# Substitutions in a minibinder against a Terrabacteria nucleotidyl transferase

The target was a nucleotidyl transferase (PF08843 domain protein) from the Terrabacteria group.

Target sequence: MMPYVAERHPEVFDAPSTSVRTAIPERTLWEKATILHQEANRPEAKAMPRRYSRHYYDMYRLGRSDIADRAIARPELLAKVVAFKEKFYPTPWSRLADARPGTIKLVPSGYRVPELQRDYSSMRSMIFGEVPPFEDVLAFMGQLEDKING

Starting binder sequence: SALQGVRRIRELLDEIEATDDLDKIGGIASQIMKIVEVVAFQIPIYLDEKLDTLFIFLQNVTGWPKKQRKLSLKQMKKEMAELDAVVEALSQ

Predicted starting complex, target first:
Amino acid sequence: MMPYVAERHPEVFDAPSTSVRTAIPERTLWEKATILHQEANRPEAKAMPRRYSRHYYDMYRLGRSDIADRAIARPELLAKVVAFKEKFYPTPWSRLADARPGTIKLVPSGYRVPELQRDYSSMRSMIFGEVPPFEDVLAFMGQLEDKING
Amino acid sequence: SALQGVRRIRELLDEIEATDDLDKIGGIASQIMKIVEVVAFQIPIYLDEKLDTLFIFLQNVTGWPKKQRKLSLKQMKKEMAELDAVVEALSQ
């Protein structure tokens, strides 16, 4: 199995097992979007997990593809991700009730950016292919957030 | 390997299930987080959702009421068993 971000292509299996659902790309984008929304709401005093900048990189790649338009056309997938997380893994500080078109946050709070930049820098050696400057990743999050929120 | 990591996570979840000591649960959760940091770079992106929800579980498990913790743990064990099966199949 090759490294994480360069190797992360959807594989179509004849999935005979119910052990793991193969997520369609649109749902994967929305799942990542709820993580970014959670992180945008993470209290300053609460440290971010290591390598969490990977979600911003993943969203940069997914959101720059034709997956973004397809995901935006299916907001019910976002609602399903939110309902699942609220039922089984409730995180009151994450504001998941606001993770919907109109109010979803993809851009991190300003106080978190230095931590994300350091994490992103330490992660770069594990990425194959193009590795954009983190400032470009953040600028795109703003564009995608505006597109989703209309 | 990713499979060894997932199996270790499942063992540690069983240890969380076996105790009501929040300090012990928090320590075990910290151990699992370190394993996930590595496994997340070893699996395809379409499986990443399971690790993302695991991180959410680990960050909240000591703060949930006991009833919520037990519900969430049951679901998380199911999801890690599903991840184990797929990662094993991909290792063949």
């Amino acid at each position: 199995m090759m490294p994480y971000v360069a190797e992360r292509h959807p594989e179509v299996f004849d999935a005979p097992s119910t052990s793991v659902r193969t997520a369609i790309p649109e749902r994967t984008l929305w799942e990542k979007a709820t993580i970014l929304h959670q992180e945008a709401n993470r209290p300053e005093a609460k440290a971010m997990p290591r390598r969490y900048s990977r979600h911003y990189y993943d969203m940069y790649r997914l959101g720059r593809s034709d997956i973004a338009d397809r995901a935006i056309a299916r907001p019910e997938l976002l609602a399903k991700v939110v309902a699942f997380k609220e039922k089984f893994y409730p995180t009151p500080w994450s504001r998941l009730a606001d993770a919907r078109p109109g109010t979803i946050k993809l851009v991190p709070s300003g106080y978190r950016v230095p931590e994300l930049q350091r994490d992103y820098s330490s992660m770069r050696s594990m990425i194959f292919g193009e590795v954009p400057p983190f400032e470009d990743v953040l600028a795109f999050m703003g564009q995608l957030e505006d597109k989703i929120n209309g | 390997s990713a499979l060894q990591g997932v199996r270790r996570i499942r063992e540690l979840l069983d240890e969380i299930e076996a105790t009501d000591d929040l300090d012990k649960i928090g320590g075990i959760a910290s151990q699992i987080m370190k394993i996930v940091e590595v496994v997340a770079f070893q699996i395809p992106i379409y499986l990443d959702e399971k690790l993302d929800t695991l991180f959410i579980f680990l960050q909240n498990v000591t703060g949930w009421p006991k009833k919520q913790r037990k519900l969430s743990l049951k679901q998380m064990k199911k999801e890690m068993a599903e991840l184990d099966a797929v990662v094993e199949a991909l290792s063949q």

All structures and binding outcomes described here were predicted by computation, and none was measured.

## Helix 3 and its neighbors

The first variant combined Ile45→Met and Ile56→Ala in binder helix 3, and was predicted to bind worse than the starting design. Ile56 had rested against target Lys85 and Tyr89, whereas alanine made no lasting contact. Met45 kept the contact with target Asp58 but lost that with Arg8. Reduced packing was a plausible cause, though neither substitution was tested alone.

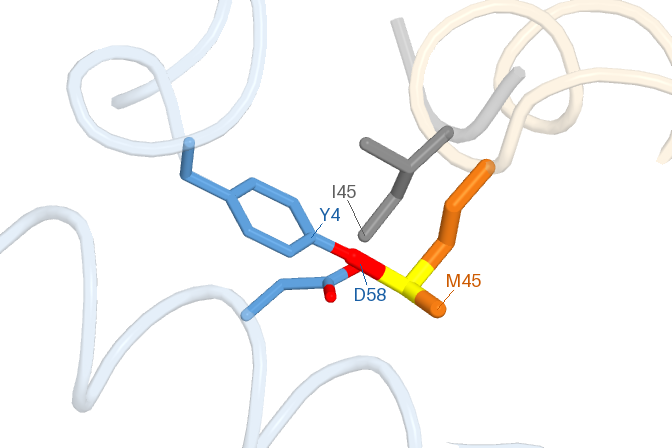
Ile45→Met near target Tyr4 and Asp58, with the old binder overlaid on the new pose (old side chain gray, new one orange, target residues blue). In every panel, a dashed line is a polar contact in that particular model; only those that persist from model to model count as bonds in the text.

With Asp52→Thr in helix 3 and Ser72→Val in helix 4, the modelled interaction became much weaker. Threonine lost the aspartate's salt bridges to target Lys32 and Arg54 and its hydrogen bond to His55. Valine, lacking a hydroxyl, could not keep the serine's hydrogen bond to the backbone of target Phe88. The binder also shifted, and either loss may have contributed.

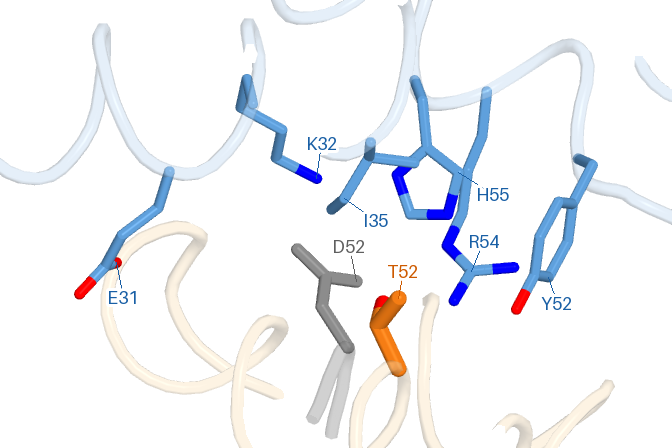
Asp52→Thr with target Glu31, Lys32, Ile35, Tyr52, Arg54 and His55.

Pro44→Val, in the loop before helix 3, was disfavored by the calculation. Both residues only grazed target Arg8, so local contacts did not explain the result. Binder Phe41 lost contact with target Tyr4, suggesting that the rigid proline helped to position nearby residues.

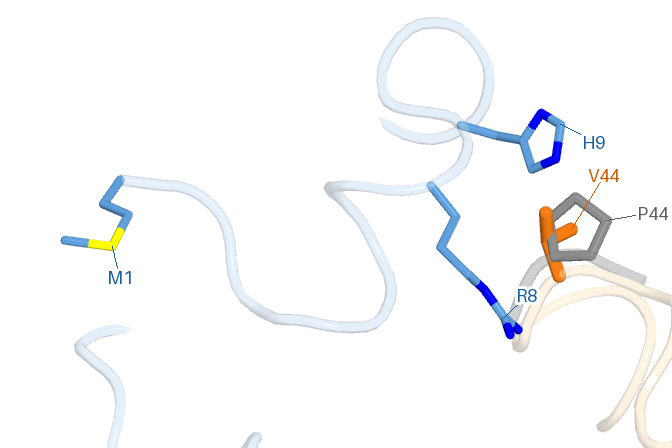
Pro44→Val beside target Met1, Arg8 and His9.

Glu49→Lys in helix 3 was predicted to impair binding severely. The glutamate had formed a salt bridge with target Arg27 and lain against Glu31. Reversing the charge may have introduced repulsion from target Arg27 or Lys32, but the variant could not be placed reliably, so its contacts were unknown.

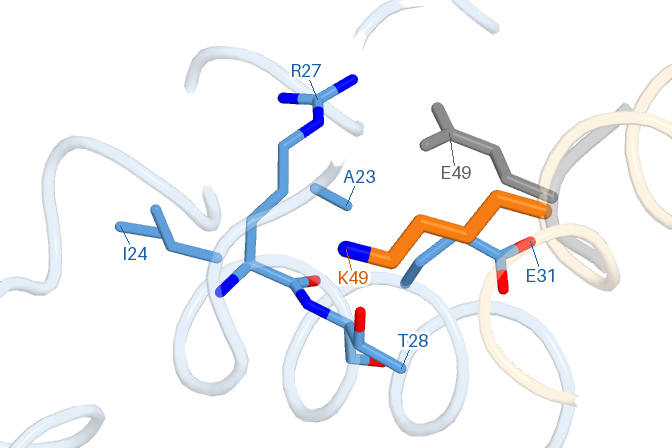
Glu49→Lys overlaid on the earlier design's pose, with target Ala23, Ile24, Arg27, Thr28 and Glu31.

At the same position, Glu49→Val was predicted to improve binding, and this variant replaced the starting design as the running best. Valine gave up the salt bridge but nestled against target Glu31 and Lys32, while binder Ala40 and Phe41 gained contact with target Arg54. Among these mixed charges, a compact neutral side chain apparently fitted better than a long one of either charge.

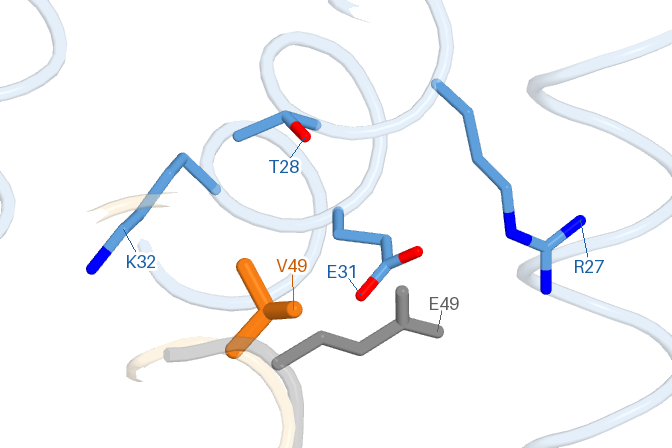
Glu49→Val with target Arg27, Thr28, Glu31 and Lys32.

## Helix 4 and the target's aromatic patch

Gln75→Met in helix 4 left predicted binding about the same and was not retained. Methionine lay against target Phe84 and Phe88 just as glutamine had, which suggested that a flexible chain of this size sufficed, with or without an amide.

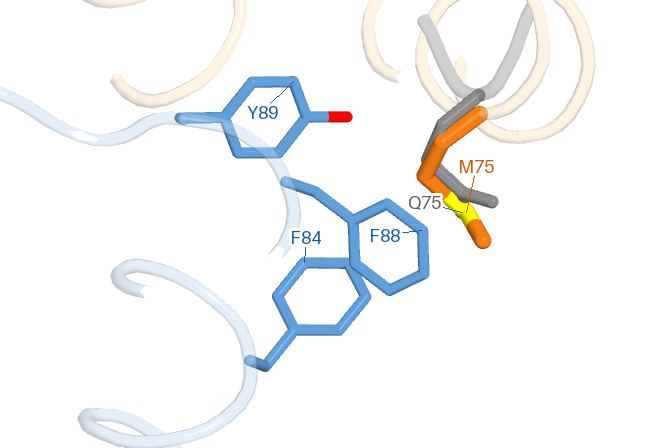
Gln75→Met with target Phe84, Phe88 and Tyr89.

Gln75→Tyr was computed to be unfavorable. Tyrosine kept the contact with target Phe88 but not Phe84, and binder Glu79 lost both its contact with target Phe84 and its hydrogen bond to Tyr89. Although the patch was aromatic, a rigid ring seemed to fit it less well than glutamine or methionine.

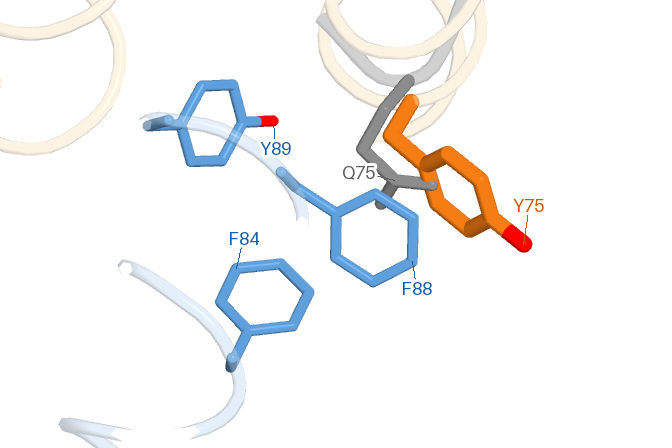
Gln75→Tyr with target Phe84, Phe88 and Tyr89.

## Helix 3 opposite target Tyr52, Arg54 and His55

Asp52→Pro weakened the modelled interaction relative to the running best. Proline stayed against target Ile35 and His55, but the salt bridges to Lys32 and Arg54 and the hydrogen bond to His55 disappeared, and the binder moved. Proline also lacks the backbone NH that supports a helix, so it may have distorted helix 3.

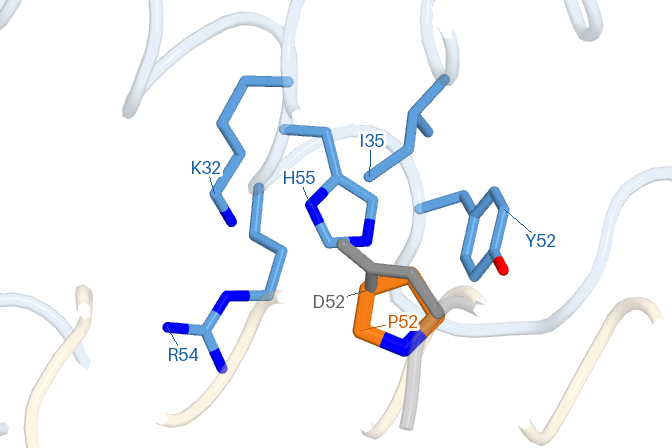
Asp52→Pro with target Lys32, Ile35, Tyr52, Arg54 and His55.

Asp52→Gly, paired with Val86→Glu in helix 4, was favored by the calculation, and both entered the running best. Glycine also gave up the aspartate's salt bridges, but its backbone formed a hydrogen bond to target Tyr52. Val86 had only brushed target Ser19, and Glu86 had no consistent partner. The salt bridges thus appeared dispensable, and the earlier threonine and proline may have suffered from their shape. The gain could not be assigned to either substitution alone.

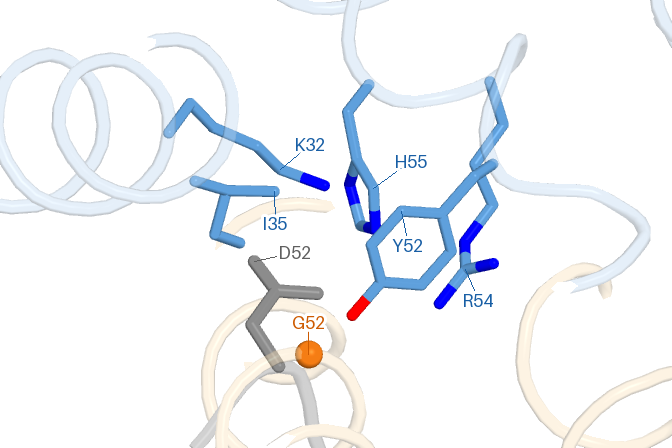
Asp52→Gly with target Lys32, Ile35, Tyr52, Arg54 and His55.

A variant carrying Pro44→Trp in the loop and Phe55→Met in helix 3 was predicted to bind worse. Tryptophan reached target Met2 and Val12, where proline had made no stable contact, and methionine kept the phenylalanine's contacts with target Pro49 and Tyr52. However, binder Gly52 lost its hydrogen bond, and binder Phe41 and Tyr46 parted from target Arg54 and Ile24, respectively. These losses may have outweighed the added packing.

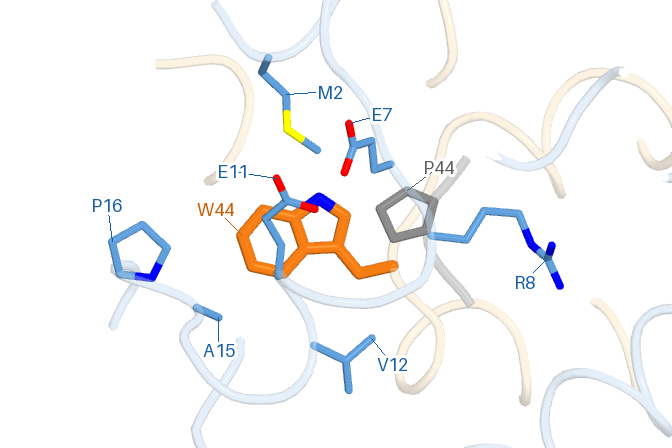
Pro44→Trp with target Met2, Glu7, Arg8, Glu11, Val12, Ala15 and Pro16.

The modelled interaction grew stronger with Phe55→Glu, which was carried forward. Phenylalanine had leaned on target Pro49 and Tyr52. Glutamate stayed against Tyr52 and added a salt bridge to target Arg54 and a hydrogen bond to His55, although the hydrogen bond from binder Gly52 was lost. The benefit probably came from returning a carboxylate to partners once served by binder Asp52.

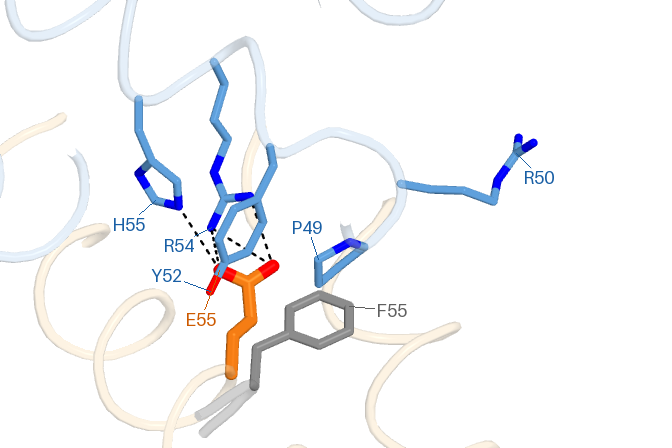
Phe55→Glu with target Pro49, Arg50, Tyr52, Arg54 and His55.

## Around target Phe88, Tyr89 and Pro90

Leu71→Phe in helix 4 made no appreciable difference to predicted binding, and leucine was kept. The ring touched target Lys87 as well as Phe88, the leucine's partner, but binder Gln68 lost its hydrogen bond to the Lys87 backbone. These changes may have offset each other.

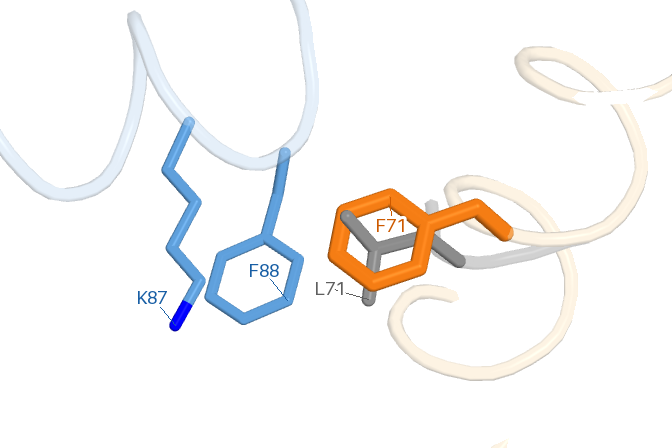
Leu71→Phe with target Lys87 and Phe88.

Trp64→Tyr, in the loop before helix 4, and Met76→Leu, within that helix, were together computed to be roughly neutral and were not adopted. Like tryptophan, tyrosine lay against target Tyr89 and Pro90 and hydrogen-bonded to the Pro90 backbone. Leucine preserved the methionine's packing and backbone hydrogen bond with target Tyr89, consistent with similar chemistry serving the same roles.

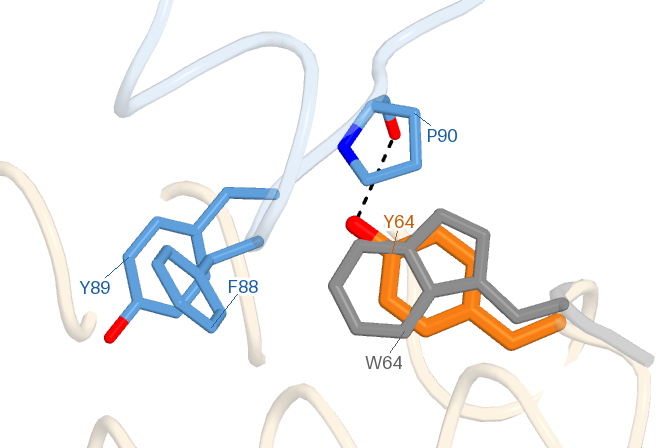
Trp64→Tyr with target Phe88, Tyr89 and Pro90.

## Helices 2 and 3 around target Arg54

The helix 3 pair Leu51→Gly and Glu55→Asp was strongly disfavored by the calculation. The shorter aspartate hydrogen-bonded to target Tyr52 but lost the glutamate's links to Arg54 and His55. Leu51 had only skimmed target Arg54, and glycine made no lasting contact, though it may have loosened the helix. The effects of reach and helix stability could not be separated.

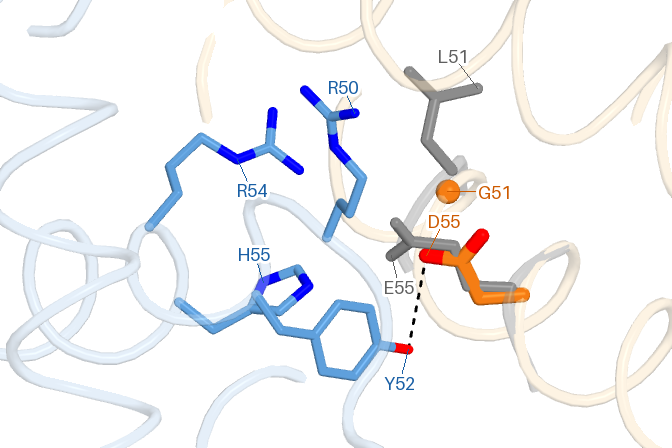
Glu55→Asp and Leu51→Gly with target Arg50, Tyr52, Arg54 and His55.

Combining Phe41→Ser in helix 2 with Glu55→Leu gave a variant predicted to bind far worse. Phe41 had sat among target Tyr4, Arg51, Arg54, Met123 and Met126, of which serine reached only Tyr4. Leucine remained against target Tyr52 but could not form the glutamate's polar bonds. Lost hydrophobic burial and lost charge pairing were both plausible causes.

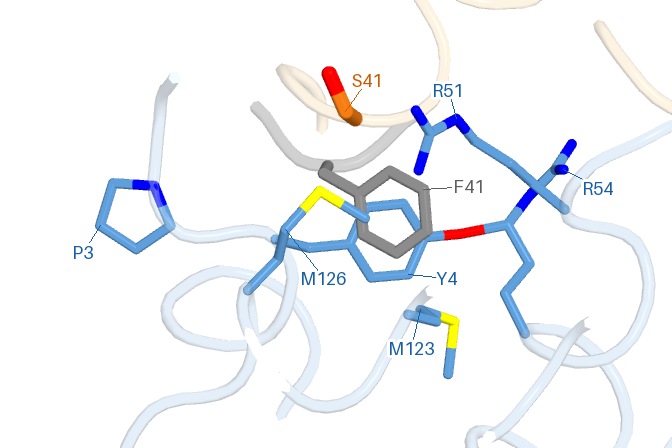
Phe41→Ser with target Pro3, Tyr4, Arg51, Arg54, Met123 and Met126.

## The whole interface

The best design overall carried Glu49→Val, Asp52→Gly, Phe55→Glu and Val86→Glu. It was predicted to bind far better than the starting design, and its interface was modelled with confidence.

Final binder sequence: SALQGVRRIRELLDEIEATDDLDKIGGIASQIMKIVEVVAFQIPIYLDVKLGTLEIFLQNVTGWPKKQRKLSLKQMKKEMAELDAEVEALSQ

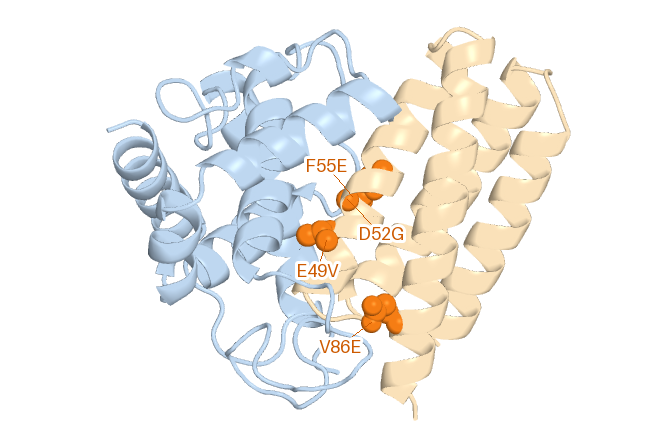
The final complex, with the target pale blue, the binder pale orange and side chains that differ from the start as orange spheres.

Along binder helix 3, the predictions favored a compact nonpolar residue at position 49 and a glutamate at 55 able to reach target Arg54 and His55. Glycine at 52 was favored in combination with Glu86. Variants with paired substitutions also supported, less directly, keeping a large hydrophobic group at 41, Ile56 against target Lys85, and the Ser72 hydroxyl bonded to the backbone of target Phe88. Around the target's aromatic patch, binder positions 64, 71, 75 and 76 tolerated broadly similar side chains without predicted gain.

The predictions argued against lysine at 49, proline at 52, tyrosine at 75 and valine in place of Pro44. Threonine at 52, tryptophan at 44, glycine at 51, and shorter or nonpolar replacements for Glu55 were also suspect, although they appeared only alongside other changes in disfavored variants.